The target is Activator of Hsp90 ATPase homolog 1-like protein, from Bacteroidota: MKTLQFTKEIKAPIKKVWDVLWNENTYSKWTSAFNPEGESTMQSDWQVGGKTLFVDNKGNGMVSTIKTKNDPYEIVFEHLGEIMDGKEDTTSEKVKAWAGSLEEYHLSENNGITTLKASVQIGEEWGDMMTNGFTVGLETVRKLSEQ

The starting design is a 94-residue minibinder: SLIEELREEIKRELAEALKIAKKVAKKIDEEGKNGETAQIFFDAFQRYRKYKNKMEEYLGGRIEEDEELKNLLKESFDTFHDHNPHPVFWTFMR

Predicted complex (target, then binder):
Amino acid sequence: MKTLQFTKEIKAPIKKVWDVLWNENTYSKWTSAFNPEGESTMQSDWQVGGKTLFVDNKGNGMVSTIKTKNDPYEIVFEHLGEIMDGKEDTTSEKVKAWAGSLEEYHLSENNGITTLKASVQIGEEWGDMMTNGFTVGLETVRKLSEQ
Amino acid sequence: SLIEELREEIKRELAEALKIAKKVAKKIDEEGKNGETAQIFFDAFQRYRKYKNKMEEYLGGRIEEDEELKNLLKESFDTFHDHNPHPVFWTFMR
Repeated sequence: MKTLQFTKEIKAPIKKVWDVLWNENTYSKWTSAFNPEGESTMQSDWQVGGKTLFVDNKGNGMVSTIKTKNDPYEIVFEHLGEIMDGKEDTTSEKVKAWAGSLEEYHLSENNGITTLKASVQIGEEWGDMMTNGFTVGLETVRKLSEQ
Repeated sequence: SLIEELREEIKRELAEALKIAKKVAKKIDEEGKNGETAQIFFDAFQRYRKYKNKMEEYLGGRIEEDEELKNLLKESFDTFHDHNPHPVFWTFMR
């Protein structure tokens, strides 16, 4: 496991960048970089220690929790397992290989420029694919924030 | 018919992606994971996604009547799901 880090400087207010990241409409736009033909949603109670689902239109996907939330400066997701056909799996050996992996977003603002730092924990062999997705996705965040 | 030609194309492409995935999965089981095997597996996974989506768009409910296609889809899902050791599967499937 290694941590991939991405930094983007965005000429927009921090609250605008935060909204583009997490608003349902713009979330689907920047995350489409990972699956252009997919239909990705985020279903969350937005509570630290609560439940967050990153799922397709059939409800299948990842079960996660929020470890840290300090709007509009940071959010840290911990991926716990998967949900398939309404059944959650956070304990099997397959899931244990990656459960506890973090996905983090940290924002700061200085002189009208928001610095967005994103990071994800991933196996080294998947790094190029994940890098491509975040590179395109965060450029979309910048464009939507600066319009 | 054009629909039967599309169905056979989809079966052919899904079968080829699955063949590649199984071969790489066997290599991973024998030698461990590396960047080369991950890239080959991901390319097969993208091919699977493309033709699965094409199938859903153009064949719809006719899937239930085609046992070969149903078996290909089930085996493909199991193969790709079982060999994604990180949430990469869900990052790219959702």

The site combines a hydrophobic surface, including target Phe34, Met62, Trp98, Trp126 and Met129, with polar residues such as Asn35, Glu82 and Glu125. The binder meets it with helices 2, 3 and 4 and the adjoining loops. All structures and binding effects described here are computed predictions, not laboratory measurements.

## Candidate 1: positions 33 and 41

With arginine in place of Lys33 and aspartate in place of Phe41, predicted binding is weaker than for the starting design. Originally, loop residue Lys33 rests against target Glu125, while Phe41 in helix 2 grazes target Trp126. The variant cannot be placed reliably on the target, so its contacts offer no explanation. The starting design remains the current lead.

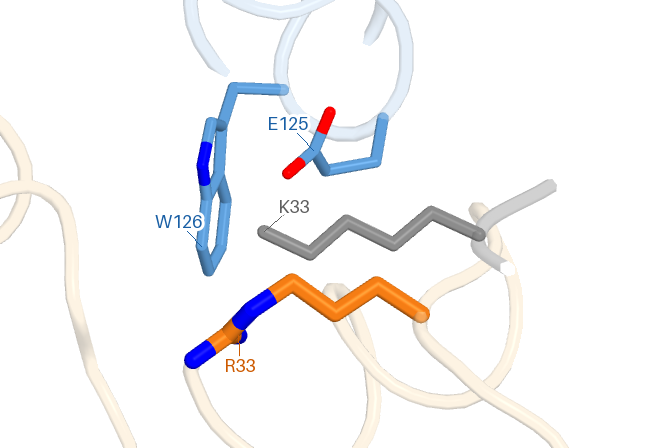
Arginine in place of Lys33 near target Glu125 and Trp126, with the old side chain gray, the new one orange and target residues blue. These views use one predicted model apiece and draw its polar contacts as dashes; the text follows the consensus of the predictions, so the two can differ.

## Candidate 2: positions 85 and 91

Methionine in place of Pro85 and tryptophan in place of Thr91 leave predicted binding about the same. Position 85 still touches target Trp126. In helix 4, tryptophan keeps threonine's contacts with target Phe34 and Met130 and also reaches Glu103, Val120 and Phe134. A backbone hydrogen bond between binder His81 and target Lys94 disappears, perhaps offsetting the added packing. Neither mutation is kept.

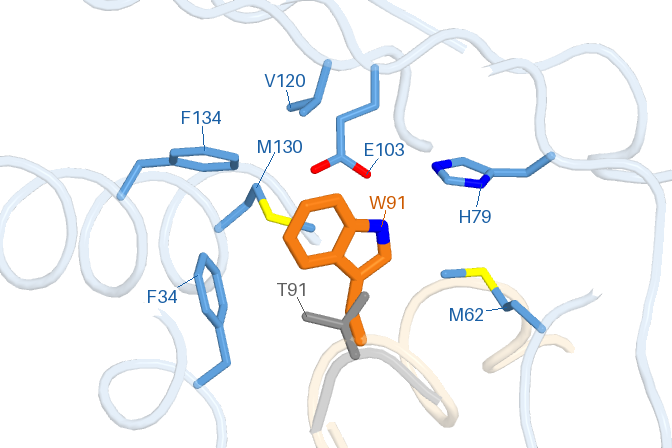
Tryptophan in place of Thr91, among target residues including Phe34, Val120, Met130 and Phe134.

## Candidate 3: positions 82 and 85

Tryptophan in place of Asp82, paired with glycine in place of Pro85, underperforms in silico and is dropped. In the current lead, Asp82 in helix 3 only brushes target Lys94, and Pro85 lies against target Trp126. The variant has no dependable pose. Glycine may loosen the loop before helix 4, but the tryptophan could also be responsible.

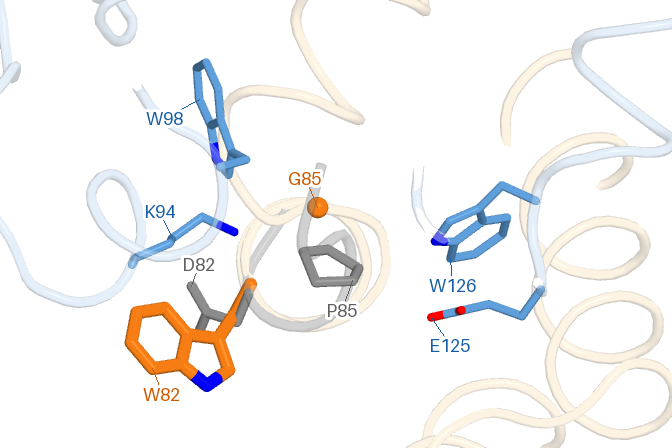
Tryptophan in place of Asp82 and glycine in place of Pro85, overlaid on the earlier pose beside target Lys94, Trp98, Glu125 and Trp126.

## Candidate 4: positions 35 and 86

Lysine in place of Gly35 and glycine in place of His86 are predicted to boost binding greatly. In helix 2, Gly35 hardly reaches target Glu125, whereas the long, positive lysine forms a salt bridge with target Asp128. In helix 4, position 86 gives up packing against target Met1 and Trp98 and now only skims Met62 and Trp98. The charge pair, relief of crowding, or both could account for the gain. This becomes the current lead.

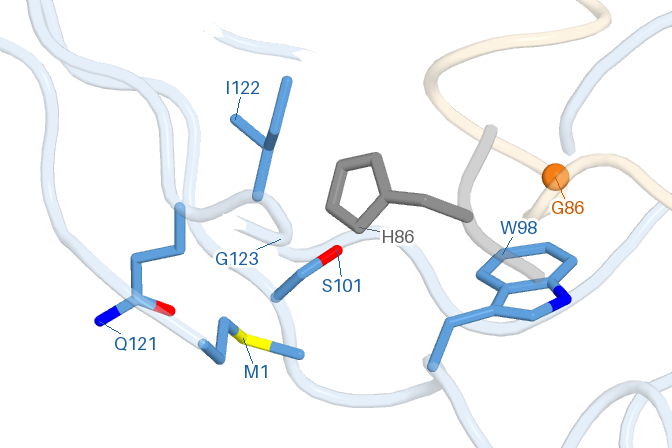
Glycine in place of His86, with target residues including Met1, Trp98 and Ile122.

## Candidate 5: positions 33 and 41

With serine in place of Lys33 and leucine in place of Phe41, the modelled interface improves. Serine, with its small hydroxyl side chain, hydrogen-bonds to target Glu125, which lysine merely leans against. Leucine stays hydrophobic but touches target Trp126 less than phenylalanine does in the current lead. Binder His81 also gains packing against target Glu82. The hydrogen bond is a plausible contributor, though neither mutation is tested alone. Both carry forward.

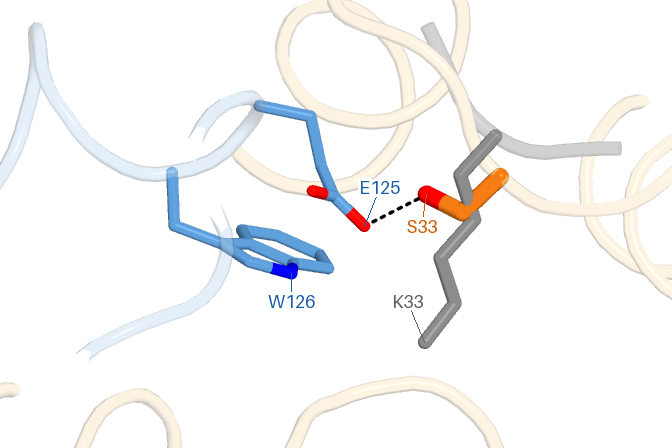
Serine in place of Lys33, beside target Glu125 and Trp126.

## Candidate 6: positions 88 and 94

Alanine in place of Val88 and proline in place of Arg94 make a poorer predicted binder. In helix 4, alanine retains target Trp126 but loses Ile122. The terminal arginine hydrogen-bonds to target Tyr27 and Ser40, pairs its backbone with those of Glu39 and Ser40, and lies along Phe54, Val55 and Asp56. Proline, which cannot donate hydrogen bonds, touches only target Asn35. That lost network probably contributes, and the pair is discarded.

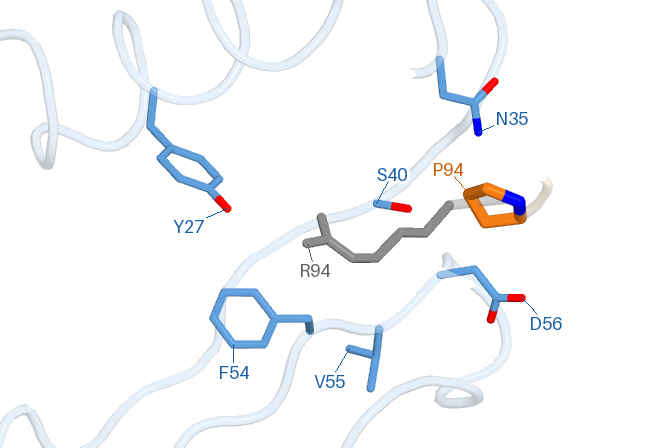
Proline in place of Arg94, with target Tyr27, Asn35, Ser40, Phe54, Val55 and Asp56.

## Candidate 7: positions 92 and 94

With valine in place of Phe92 and histidine in place of Arg94, predicted binding is far weaker. The phenylalanine ring in helix 4 spans target Phe34, Met129 and Met130, while valine scarcely reaches Phe34. Histidine stays near target Ser40, Val55 and Asp56 but loses the bonds to Tyr27 and Glu39. Disturbing two anchors together may explain the size of the drop. The current lead stands.

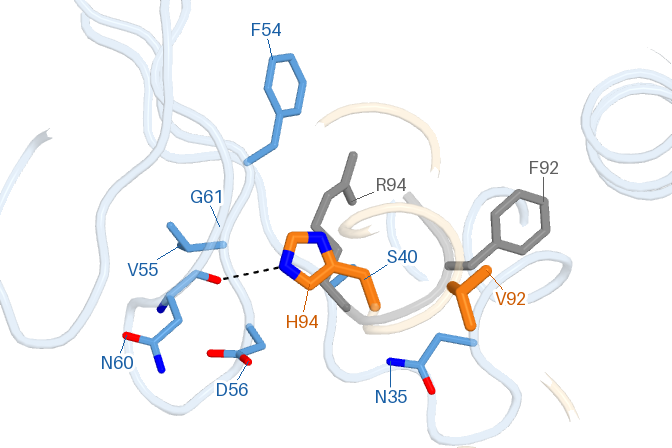
Histidine in place of Arg94 and valine in place of Phe92, with target residues including Asn35, Ser40 and Asp56.

## Candidate 8: positions 81 and 84

Arginine in place of His81 and threonine in place of Asn84 make little difference in silico. From helix 3, arginine forms a salt bridge with target Glu82 where histidine makes a hydrogen bond, but it also brings positive charge close to target Lys94. These effects may cancel. Threonine, like asparagine, rests on target Trp126. Neither is retained.

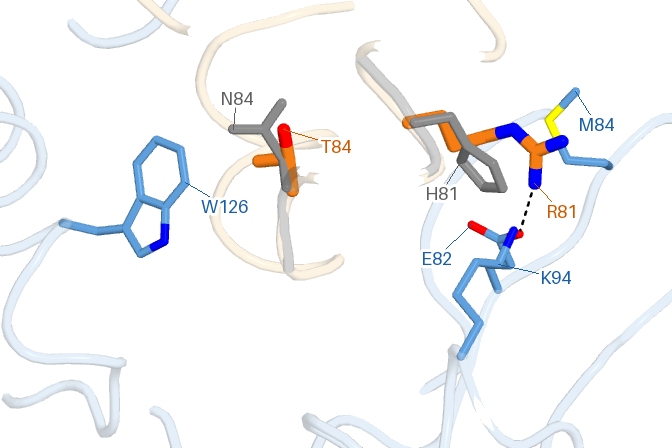
Arginine in place of His81 and threonine in place of Asn84, with target Glu82, Met84, Lys94 and Trp126.

## Candidate 9: position 84

Methionine in place of Asn84 outperforms the current lead in silico. Both residues contact target Trp126 from the binder's loop, but a flexible, nonpolar chain plausibly suits the indole ring better than polar asparagine or threonine. Elsewhere, binder Pro87 gains contact with target His79, while binder Arg49 loses a hydrogen bond to target Asn35. The methionine joins the current lead.

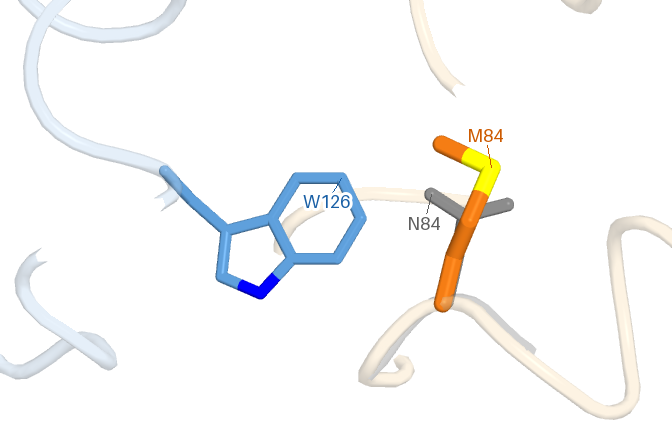
Methionine in place of Asn84, beside target Trp126.

## Candidate 10: positions 87 and 92

Tryptophan in place of Pro87 and histidine in place of Phe92 are predicted to diminish binding. Tryptophan keeps proline's contacts with target Met62, His79 and Trp98 and adds Glu103, Val120, Gln121 and Met130. Histidine keeps target Phe34 but trades packing against Met129 and Met130 for hydrogen bonds involving backbone atoms. The added contacts may not repay the loss of proline's rigidity or phenylalanine's nonpolar ring. Both mutations are set aside.

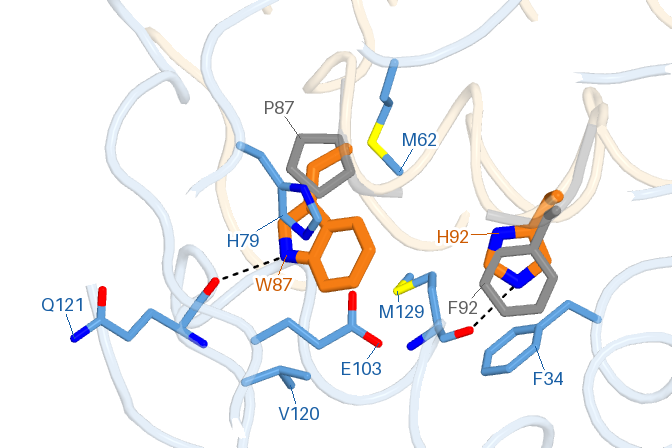
Tryptophan in place of Pro87 and histidine in place of Phe92, with target residues including Phe34, Met62, Gln121 and Met129.

## Candidate 11: position 91

Methionine in place of Thr91 leaves predicted binding essentially unchanged and is not adopted. Either residue sits against target Phe34. As with the earlier tryptophan, extra hydrophobic bulk here brings no evident benefit.

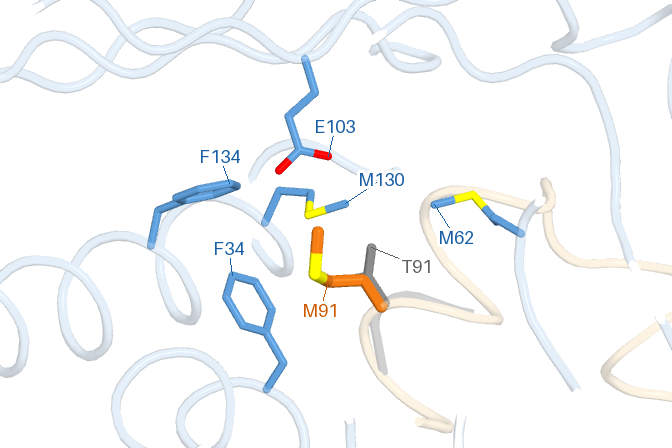
Methionine in place of Thr91, with target Phe34, Met62, Glu103, Met130 and Phe134.

## Candidate 12: positions 34 and 92

With aspartate in place of Asn34 and leucine in place of Phe92, the modelled interface deteriorates. Binder loop position 34 only grazes target Glu125 either way, although aspartate puts a like charge nearby. Leucine holds target Met130 but loses Phe34 and Met129, again suggesting that this patch prefers a broad aromatic ring. The current lead is unchanged.

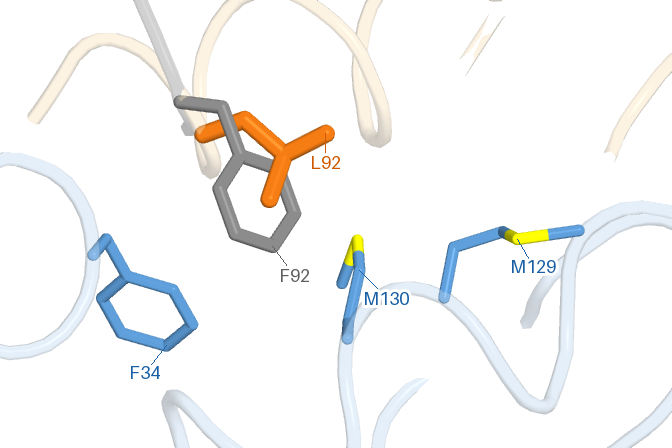
Leucine in place of Phe92, with target Phe34, Met129 and Met130.

## Candidate 13: position 56

Glycine in place of Glu56 gives a comparable predicted binder and is not kept. Helix 2 loses its salt bridge to target Lys58, but binder Glu57 also no longer sits near the like-charged target Glu37. Either the bridge contributes little or the two changes balance.

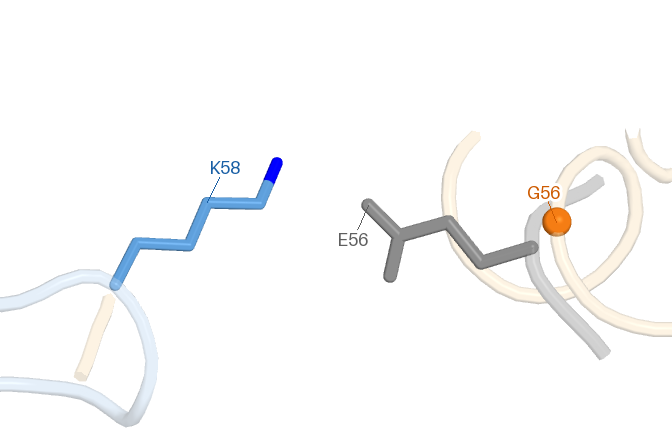
Glycine in place of Glu56, near target Lys58.

## Candidate 14: position 39

Leucine in place of Gln39 roughly matches the current lead in silico. From helix 2, leucine settles against target Met129, which glutamine only brushes. Binder Ser33 meanwhile loses packing against target Glu125, a possible trade-off. Glutamine stays.

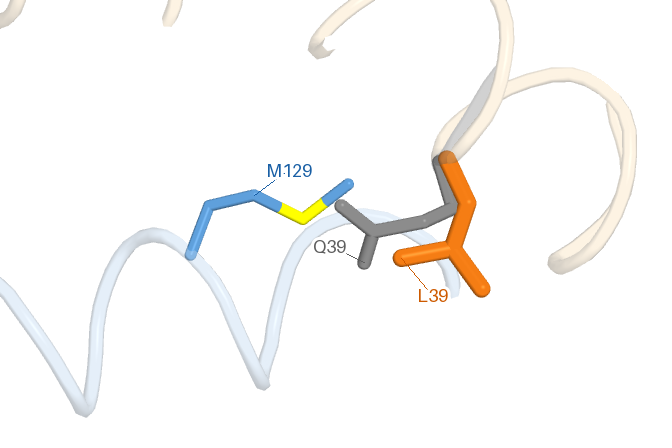
Leucine in place of Gln39, beside target Met129.

## Candidate 15: positions 39 and 77

With methionine in place of Gln39 and alanine in place of Phe77, predicted binding holds about level. Methionine also reaches target Met129, while alanine in helix 3 gives up the ring's contact with target Met84. That contact may be dispensable, though compensation is possible. Neither mutation carries forward.

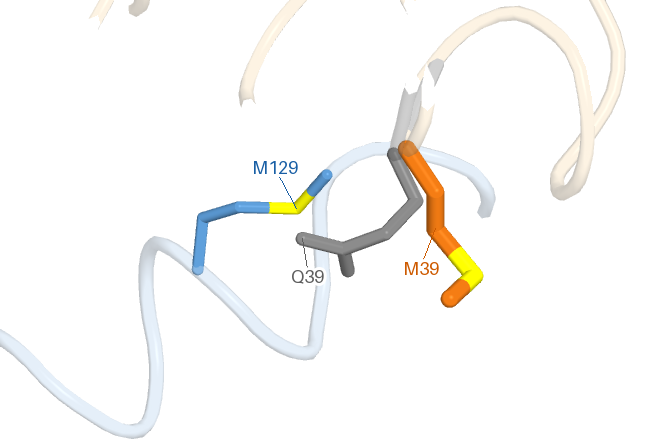
Methionine in place of Gln39, beside target Met129.

## Candidate 16: position 39

Phenylalanine in place of Gln39 has no clear effect on predicted binding and is not retained. Like glutamine, the ring hardly meets target Met129. The salt bridge from binder Lys35 to target Asp128 disappears without an evident penalty, which cautions against crediting it alone for candidate 4.

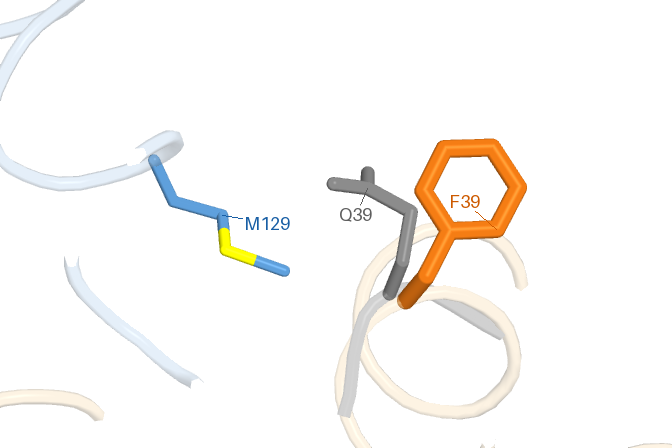
Phenylalanine in place of Gln39, beside target Met129.

## What the predictions favor

Candidate 9 is the best overall, a far better predicted binder than the start, with a confidently modelled interface. It carries Ser33, Lys35, Leu41, Met84 and Gly86: SLIEELREEIKRELAEALKIAKKVAKKIDEEGSNKETAQILFDAFQRYRKYKNKMEEYLGGRIEEDEELKNLLKESFDTFHDHMPGPVFWTFMR

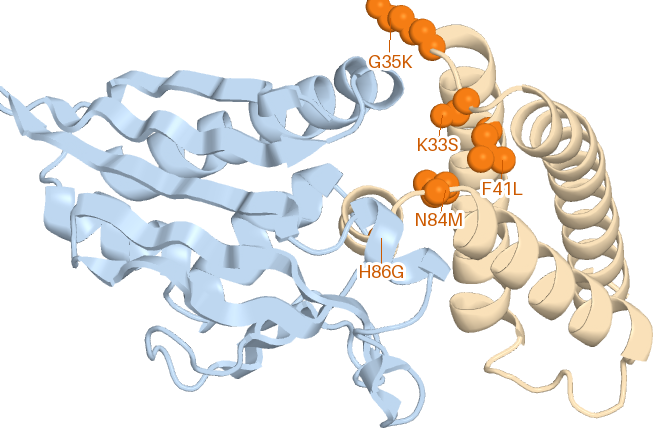
The final complex, with the target pale blue, the binder pale orange and side chains that differ from the start as orange spheres.

The predictions favor an interface built around the binder's C-terminal segment. Aromatic Phe92 covers target Phe34, Met129 and Met130, and Arg94 supplies hydrogen bonds to target Tyr27, Glu39 and Ser40. Binder Pro87 and Val88 add compact nonpolar packing. Binder His81 and Trp90 both hydrogen-bond to target Glu82, although Trp90 is never varied.

Around this core, methionine at binder position 84, against target Trp126, is the one gain isolated by a single mutation. Small, polar Ser33 with aliphatic Leu41, and positive Lys35 with Gly86, are favored as pairs. Added hydrophobic bulk at 39 or 91 offers no predicted advantage.

The changes to avoid, all judged from paired mutations, are smaller or polar residues at 92, replacement of Arg94, tryptophan at 87, alanine at 88, arginine at 33 with aspartate at 41, and tryptophan at 82 with glycine at 85.